Biochemist: The target is a DUF6878 domain-containing protein from Burkholderia.

Target sequence: MNAAAVSPDALLTANKPILLHALRSVGAASAVVSYSGSGDEGNANEVHIFDADNAVIAPTIEVEVNEATSLYGDGKWTTNPVVRVRPLVEALSDFADWAIALYHSGFQDGNGGEGDVTFDVESGTVRMDHRAAYIEYDHQAHDL

Starting minibinder sequence: SIVTNIALDYLMDEDLPELKKELDEEDVTLYYDVDDNYTLRVKLKKDSDGEPGLYKVIAYLINKETKGFFRERFIIILQ

Computed backbone of the complex, before any changes:
Amino acid sequence: MNAAAVSPDALLTANKPILLHALRSVGAASAVVSYSGSGDEGNANEVHIFDADNAVIAPTIEVEVNEATSLYGDGKWTTNPVVRVRPLVEALSDFADWAIALYHSGFQDGNGGEGDVTFDVESGTVRMDHRAAYIEYDHQAHDL
Amino acid sequence: SIVTNIALDYLMDEDLPELKKELDEEDVTLYYDVDDNYTLRVKLKKDSDGEPGLYKVIAYLINKETKGFFRERFIIILQ
């Protein structure tokens, strides 16, 4: 639990039920974290939270989530999971970043990419849909 | 994970008390030449939640040829 427990997959496993519960508590049916990027540093994530009527809501609640925190001492870093209170929107965005680090680290290489991390409250699921970019030519010809 | 561990290894060679002092006043970006294929960019800032000694870190391991990168976020405590 200790040394291996502060990896992206451990953080995803620990925080998934917390975030789904928090979304249910604010009346959300779903949340979508959209990420994109190519080249230098990519773009900031966009977070949208939806109620059961598919209307955007903007909850301001905070959540207690697990984060990996590193402390330097005795010539080394010691990393431990720490529970921190964070705005729900930021916690959702951080969750997506950990998922990207786990499954599509380097997605900005070459032509870049984009994707969505979708929280579905009713089904209790979180799904990442990743779309890698590539170049394709649409050939057309016109007689003049 | 891998980018975080690489970043922590490079950060431990910094003058950490001086880095903390600088971070308490402004955001810091550090650049490291890792090997023939990669550079490491480490961006640090104070955690805006107001707890002293906590800093948010974004580490980019950047491919020198393609400019693509691996990105990881984590938190460090400097005392």

All structures and binding outcomes here are computed predictions, not assay results.

Could changing binder Leu11 to Arg cost it some grip?

Structural biologist: Yes, the predicted grip loosens. Leu11, in the first helix, only grazes target Trp77, and with Arg the binder has no reliable placement. A charge may be unwelcome beside that ring. The start remains the incumbent.

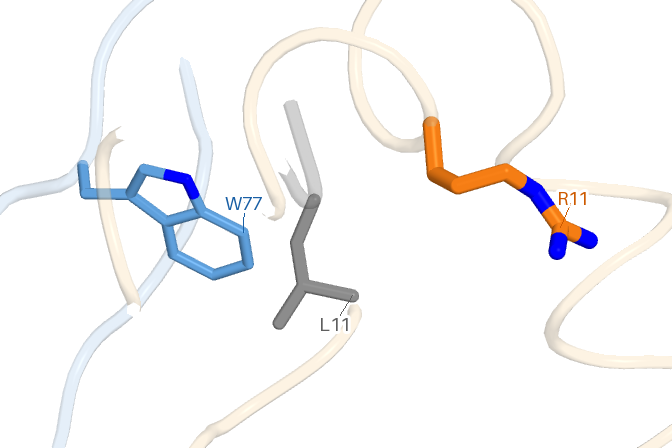
Leu11 to Arg near target Trp77, overlaid on the earlier pose, with the old side chain gray, the new orange and the target blue. Here and below, any dashes link polar atoms that lie close in one sampled model; the discussion ignores those that don't recur across predictions.

Biochemist: How does binder Leu8 to Val affect the bound state?

Structural biologist: The modelled bound state is destabilised. Leu8, also in the first helix, rests against target Ser70 and Trp77 and makes a backbone hydrogen bond to Trp77. The new pose is uncertain, but shorter Val probably fills that space less well.

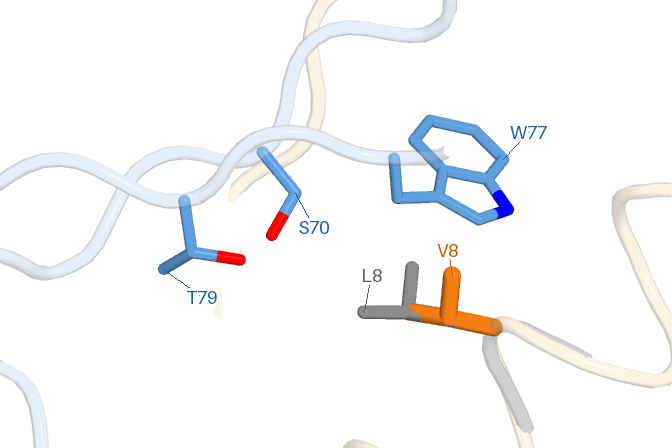
Leu8 to Val, overlaid on the earlier pose, with target Ser70, Trp77 and Thr79.

Biochemist: What would you expect binder Leu16 to Ile plus Ile75 to Val to do to binding?

Structural biologist: I expect them to weaken it. Leu16, in the second helix, contacts target Tyr72 and Trp77. Ile75, in the fourth strand, contacts target Glu67, Thr69 and Arg84 and pairs backbones with Ser70. No dependable pose emerges, and either substitution could disturb the fit.

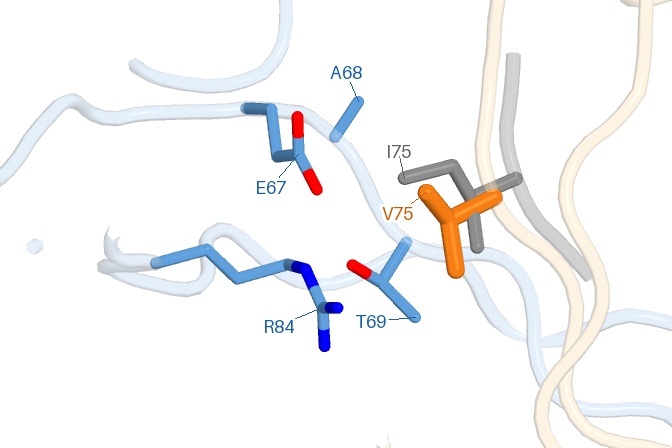
Ile75 to Val, with target Glu67, Ala68, Thr69 and Arg84.

Biochemist: Could binder Leu8 to Tyr with Tyr60 to Ala loosen the grip?

Structural biologist: Yes, it is predicted to loosen, leaving the pose unresolved. Tyr may be too bulky against target Ser70 and Trp77, while Ala removes the third-strand ring that lies against target Glu41. Their effects cannot be separated here.

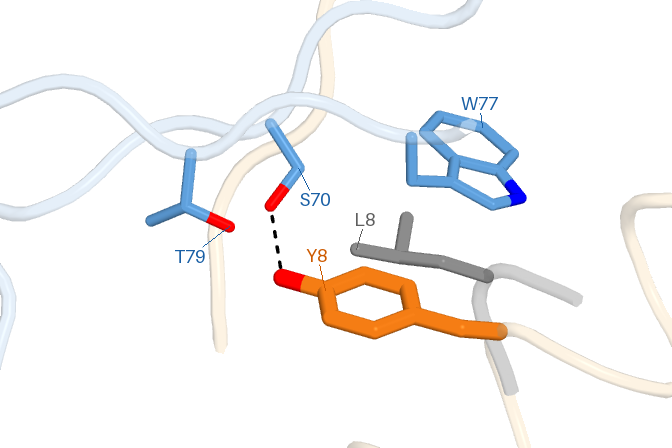
Leu8 to Tyr, with target Ser70, Trp77 and Thr79.

Biochemist: How would you characterise the bound state with binder Leu8 to Ala and Ile75 to Phe?

Structural biologist: Destabilised, in the prediction, with no trustworthy placement. Ala could leave a gap beside target Trp77, and Phe could crowd the backbone pairing with target Ser70.

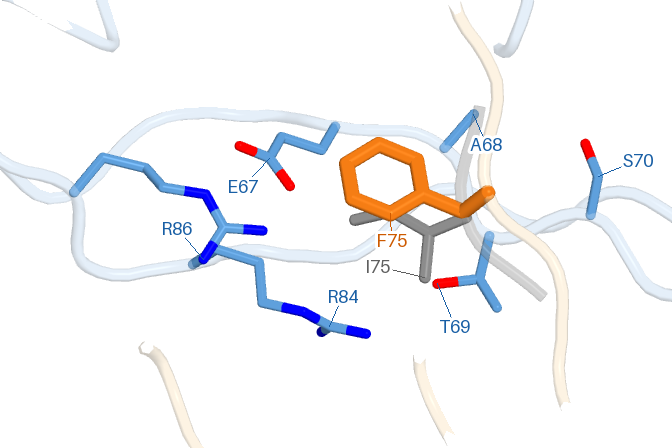
Ile75 to Phe, with target Glu67, Thr69, Ser70 and Arg84.

Biochemist: What should binder Tyr60 to Thr do to binding strength, if anything?

Structural biologist: Next to nothing is predicted, so the incumbent stays. Thr loses the contact with target Glu41, and the pose shifts: binder Asp47 switches its salt bridge from target Arg84 to Arg86, while binder Arg41 and Thr66 release target Glu41 and Asp109. The ring seems dispensable.

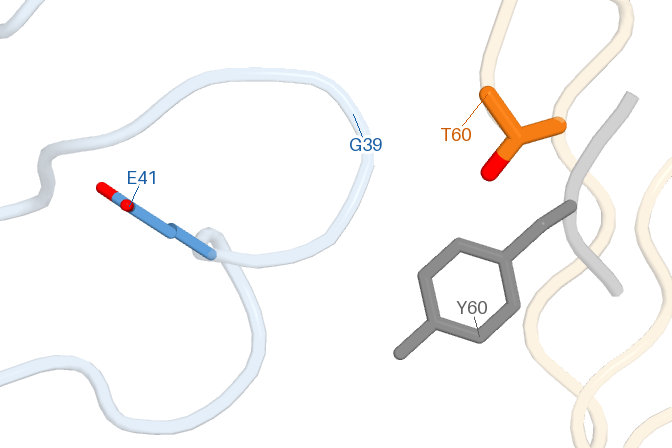
Tyr60 to Thr, with target Gly39 and Glu41.

Biochemist: Could binder Met12 to Ala and Phe70 to Leu cost some grip?

Structural biologist: No, the predicted grip tightens, and this design becomes the incumbent. In the first helix, Met12 touches target Tyr72 and Trp77, whereas Ala keeps only Tyr72. In the fourth strand, Phe70 touches target Ser105 and Gly106, whereas Leu keeps only Ser105. These lost contacts do not explain the gain, and neither substitution can be credited alone.

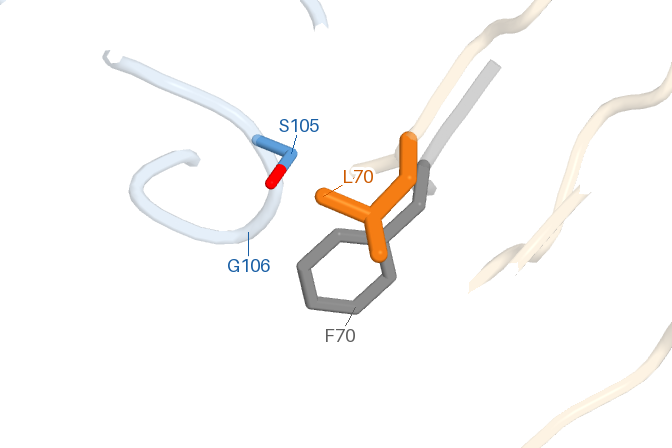
Phe70 to Leu, with target Ser105 and Gly106.

Biochemist: What is the impact of binder Arg41 to Glu and Tyr60 to Arg on the bound state?

Structural biologist: Its computed stability is about the same, so neither is kept. Second-strand Arg41 forms salt bridges with target Asp40 and Glu41, while Glu finds no lasting partner. Arg60 leaves target Glu41 and just brushes Asn43. New links from binder Asp47 to target Arg86 and binder Arg71 to target Asn45 may compensate.

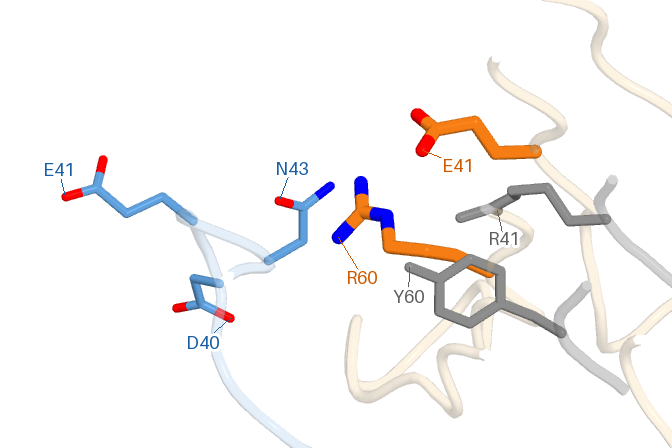
Tyr60 to Arg and Arg41 to Glu, with target Asp40, Glu41 and Asn43.

Biochemist: What do you expect for binding from binder Gly50 to Tyr and Leu70 to Phe?

Structural biologist: I expect much weaker binding, and the pose is undefined. Gly50 skims target Arg84, and its loop may need glycine's flexibility. Phe also reverses an earlier substitution beside target Ser105, so either could contribute.

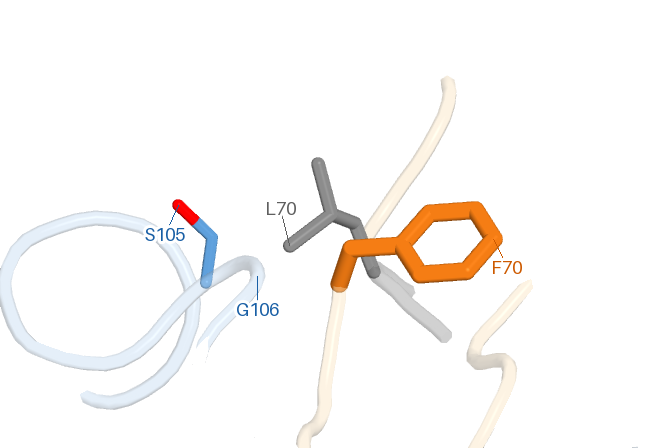
Leu70 to Phe, overlaid on the earlier pose, with target Ser105 and Gly106.

Biochemist: Might binder Leu8 to Ile, Asp47 to Glu and Glu72 to Arg reduce the grip?

Structural biologist: Yes, the predicted grip loosens sharply, without a credible pose. The original residues respectively contact target Ser70 and Trp77, bridge to Arg84, and rest on Ala101. Altered branching, extra length or reversed charge could each be responsible.

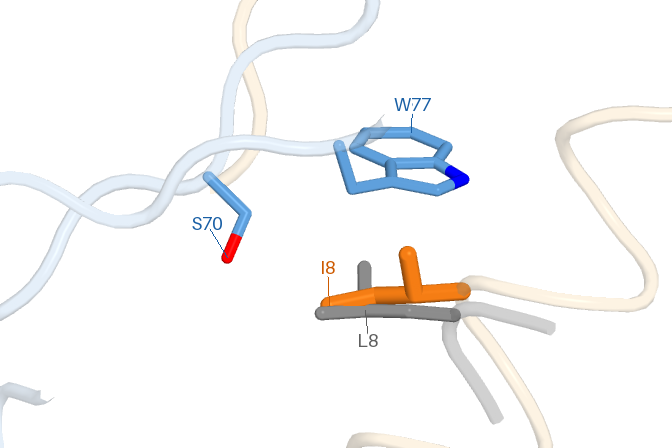
Leu8 to Ile, with target Ser70 and Trp77.

Biochemist: How does the bound state respond to binder Tyr60 to His, Phe69 to Gln and Ile76 to Val?

Structural biologist: It is destabilised in the model. Fourth-strand Phe69 spreads over target Gly37, Asp40, Glu41, Gly42 and Gln108, whereas Gln contacts just Gly39, hydrogen bonding to its backbone. His60 loses target Glu41, and Val76 still meets target Trp77. A flat ring may suit the glycine-rich loop better, though this design does not isolate that.

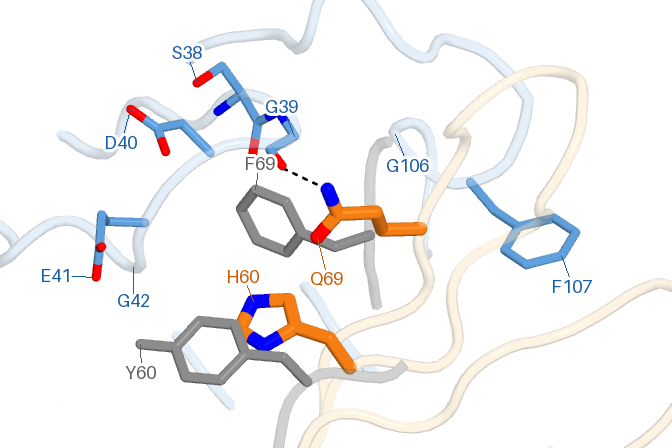
Phe69 to Gln and Tyr60 to His, with target Ser38 through Gly42, Gly106 and Phe107.

Biochemist: What would binder Ala12 to Val, Lys43 to Ser and Leu78 to Trp do to affinity?

Structural biologist: Lower it greatly, by prediction, with no clear placement. Val adds branching within a helix beside target Tyr72, Ser cannot keep the salt bridge to target Glu41, and Trp adds bulk where Leu78 scarcely reaches target Trp77. Any of these might matter.

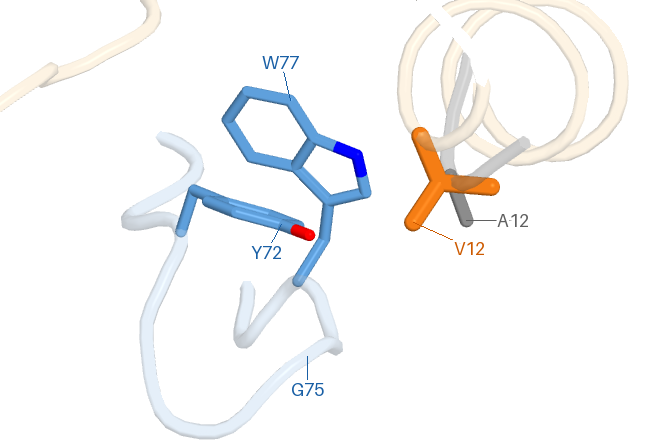
Ala12 to Val, with target Tyr72, Gly75 and Trp77.

Biochemist: Could binder Asp49 to Lys and Thr66 to His weaken its hold?

Structural biologist: Yes, the predicted hold is far weaker, and the pose is unreliable. Both sit in loops, Asp49 near the like-charged target Glu90 and Thr66 lightly touching target Asp109 and Gly110. Lys ought to relieve that repulsion, so the contacts do not explain this.

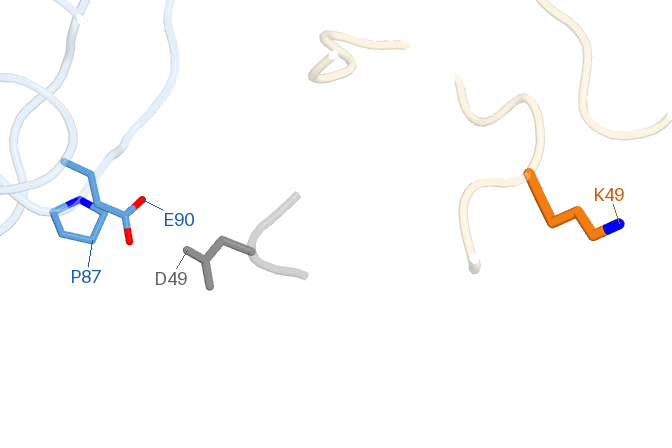
Asp49 to Lys, overlaid on the earlier pose, with target Pro87 and Glu90.

Biochemist: How would you characterise the bound state with binder Leu8 to Ala alone?

Structural biologist: It is predicted to be destabilised. Ala keeps the backbone hydrogen bond and contact with target Trp77 but loses Ser70, and binder Leu16 also parts from Trp77. Together with the Val result, this suggests Leu's reach matters.

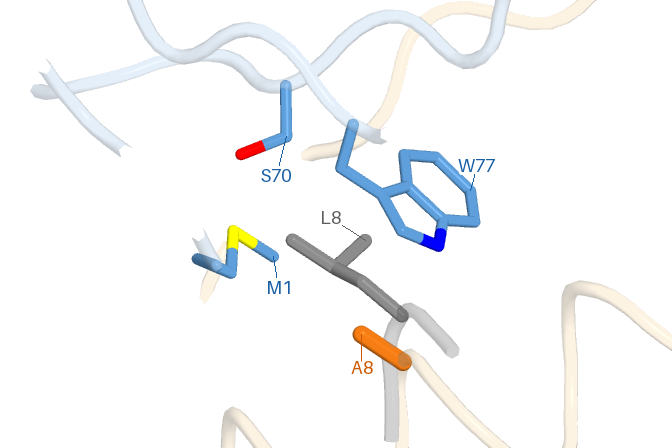
Leu8 to Ala, with target Met1, Ser70 and Trp77.

Biochemist: What should binder Lys56 to Arg do to binding strength?

Structural biologist: I expect it to strengthen binding, making this the incumbent. Third-strand Lys56 bridges to target Glu90 near Arg86. Arg instead bridges to target Glu67 and lies against Arg86, despite the positive charges of Arg84 and Arg86. Its flat guanidinium group may suit this mixed-charge patch. Binder Tyr38 and Asn63 also gain contacts with target Asp109 and Gln108.

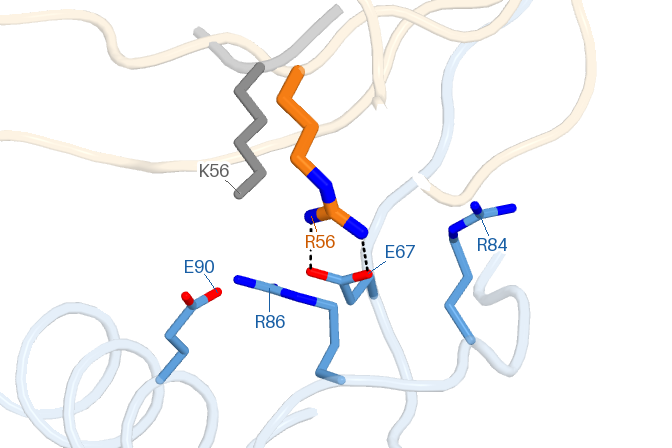
Lys56 to Arg, with target Glu67, Arg84, Arg86 and Glu90.

Biochemist: Could binder Glu51 to Ser and Phe74 to Leu cost some grip?

Structural biologist: Yes, the computed grip loosens. Fourth-strand Phe74 rests on target Ala68, a contact Leu does not sustain. Loop residue Glu51 has no consistent partner, and Ser only brushes target Arg84. Lost packing is a plausible cause, though not an isolated one.

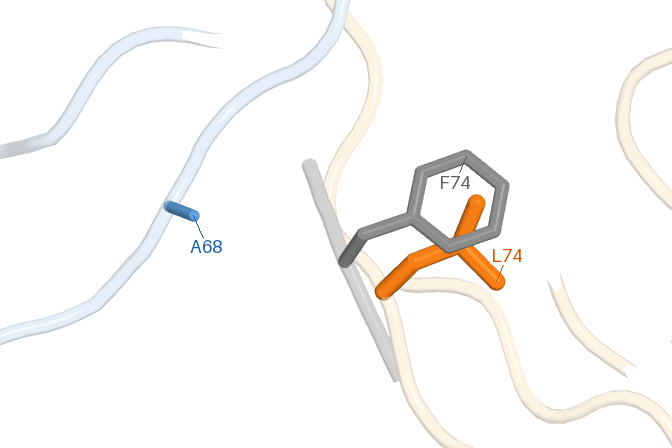
Phe74 to Leu, with target Ala68.

Biochemist: How do binder Leu16 to Phe, Asp49 to Ser and Arg73 to Lys affect the bound state?

Structural biologist: The modelled bound state is stabilised, and all three enter the incumbent. Phe16 retains target Tyr72 and Trp77, perhaps benefiting from aromatic packing. Ser49 removes a negative charge near target Glu62 and grazes Arg86. Fourth-strand Lys73 keeps the salt bridge to target Asp97 but gives up Asp94. The pose also shifts, with binder Ser48 hydrogen bonding to target Glu90 and binder Arg56 leaving target Glu67, so no single cause stands out.

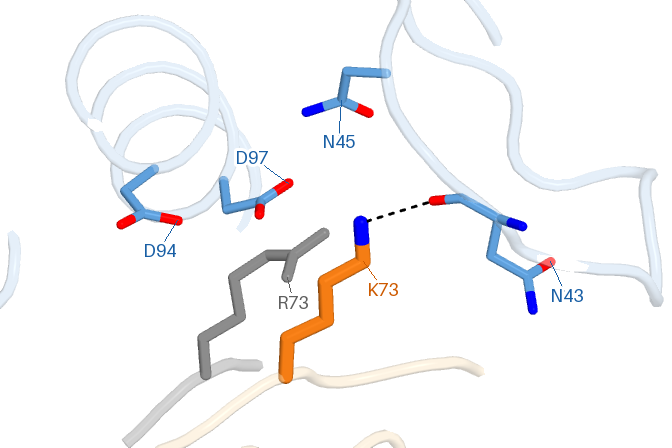
Arg73 to Lys, with target Asn43, Asn45, Asp94 and Asp97.

Biochemist: What would you expect from binder Leu54 to Ala, Phe69 to Val and Ile76 to Trp?

Structural biologist: Much weaker predicted binding, with no settled pose. Ala shortens the third-strand side chain against target Arg84, Val removes the ring covering target Gly37, Ser38 and Gly39, and Trp may crowd target Trp77. Their separate costs are unknown.

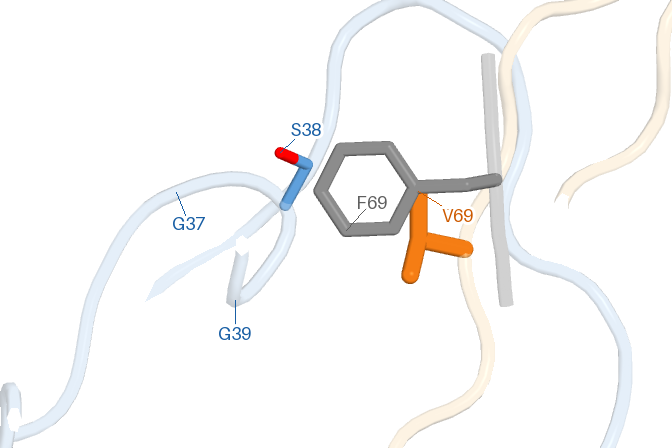
Phe69 to Val, with target Gly37, Ser38 and Gly39.

Biochemist: Which design is best overall?

Structural biologist: The one carrying binder Met12 to Ala, Leu16 to Phe, Asp49 to Ser, Lys56 to Arg, Phe70 to Leu and Arg73 to Lys. It is predicted to bind far better than the start, with a confidently modelled interface.

Final sequence: SIVTNIALDYLADEDFPELKKELDEEDVTLYYDVDDNYTLRVKLKKDSSGEPGLYRVIAYLINKETKGFLREKFIIILQ

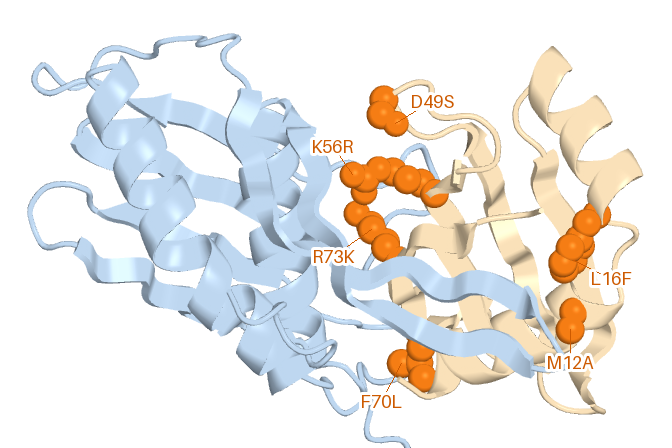
The final complex, with the target pale blue, the binder pale orange and side chains that differ from the start as orange spheres.

Biochemist: What does this target want from a binder?

Structural biologist: The predictions favor a strand whose Ile75 and Ile77 pair backbones with target Ser70, alongside hydrophobic cover for target Tyr72 and Trp77. On the binder, that cover comes from Leu at 8, small Ala at 12, aromatic Phe at 16 and Ile at 76. They also favor binder Phe69 over the target's glycine-rich loop, Leu70 against target Gly106 and Phe107, Leu54 against target Arg84, and keeping Phe74.

For charge pairing, they favor binder Arg56, finally bridging target Glu90 and Asp94, and Lys73 facing target Asp97, with binder Asp47 and Glu51 meeting target Arg86 and Arg84.

Single substitutions support binder Leu8, Leu11 and Arg56 and suggest that position 60 needs no ring. The other preferences rest on grouped substitutions or modelled contacts. The predictions argue against shrinking binder Leu8 or putting Arg at 11 and, more tentatively, against removing the ring at 69 or adding bulky aromatics at 50, 75, 76 or 78.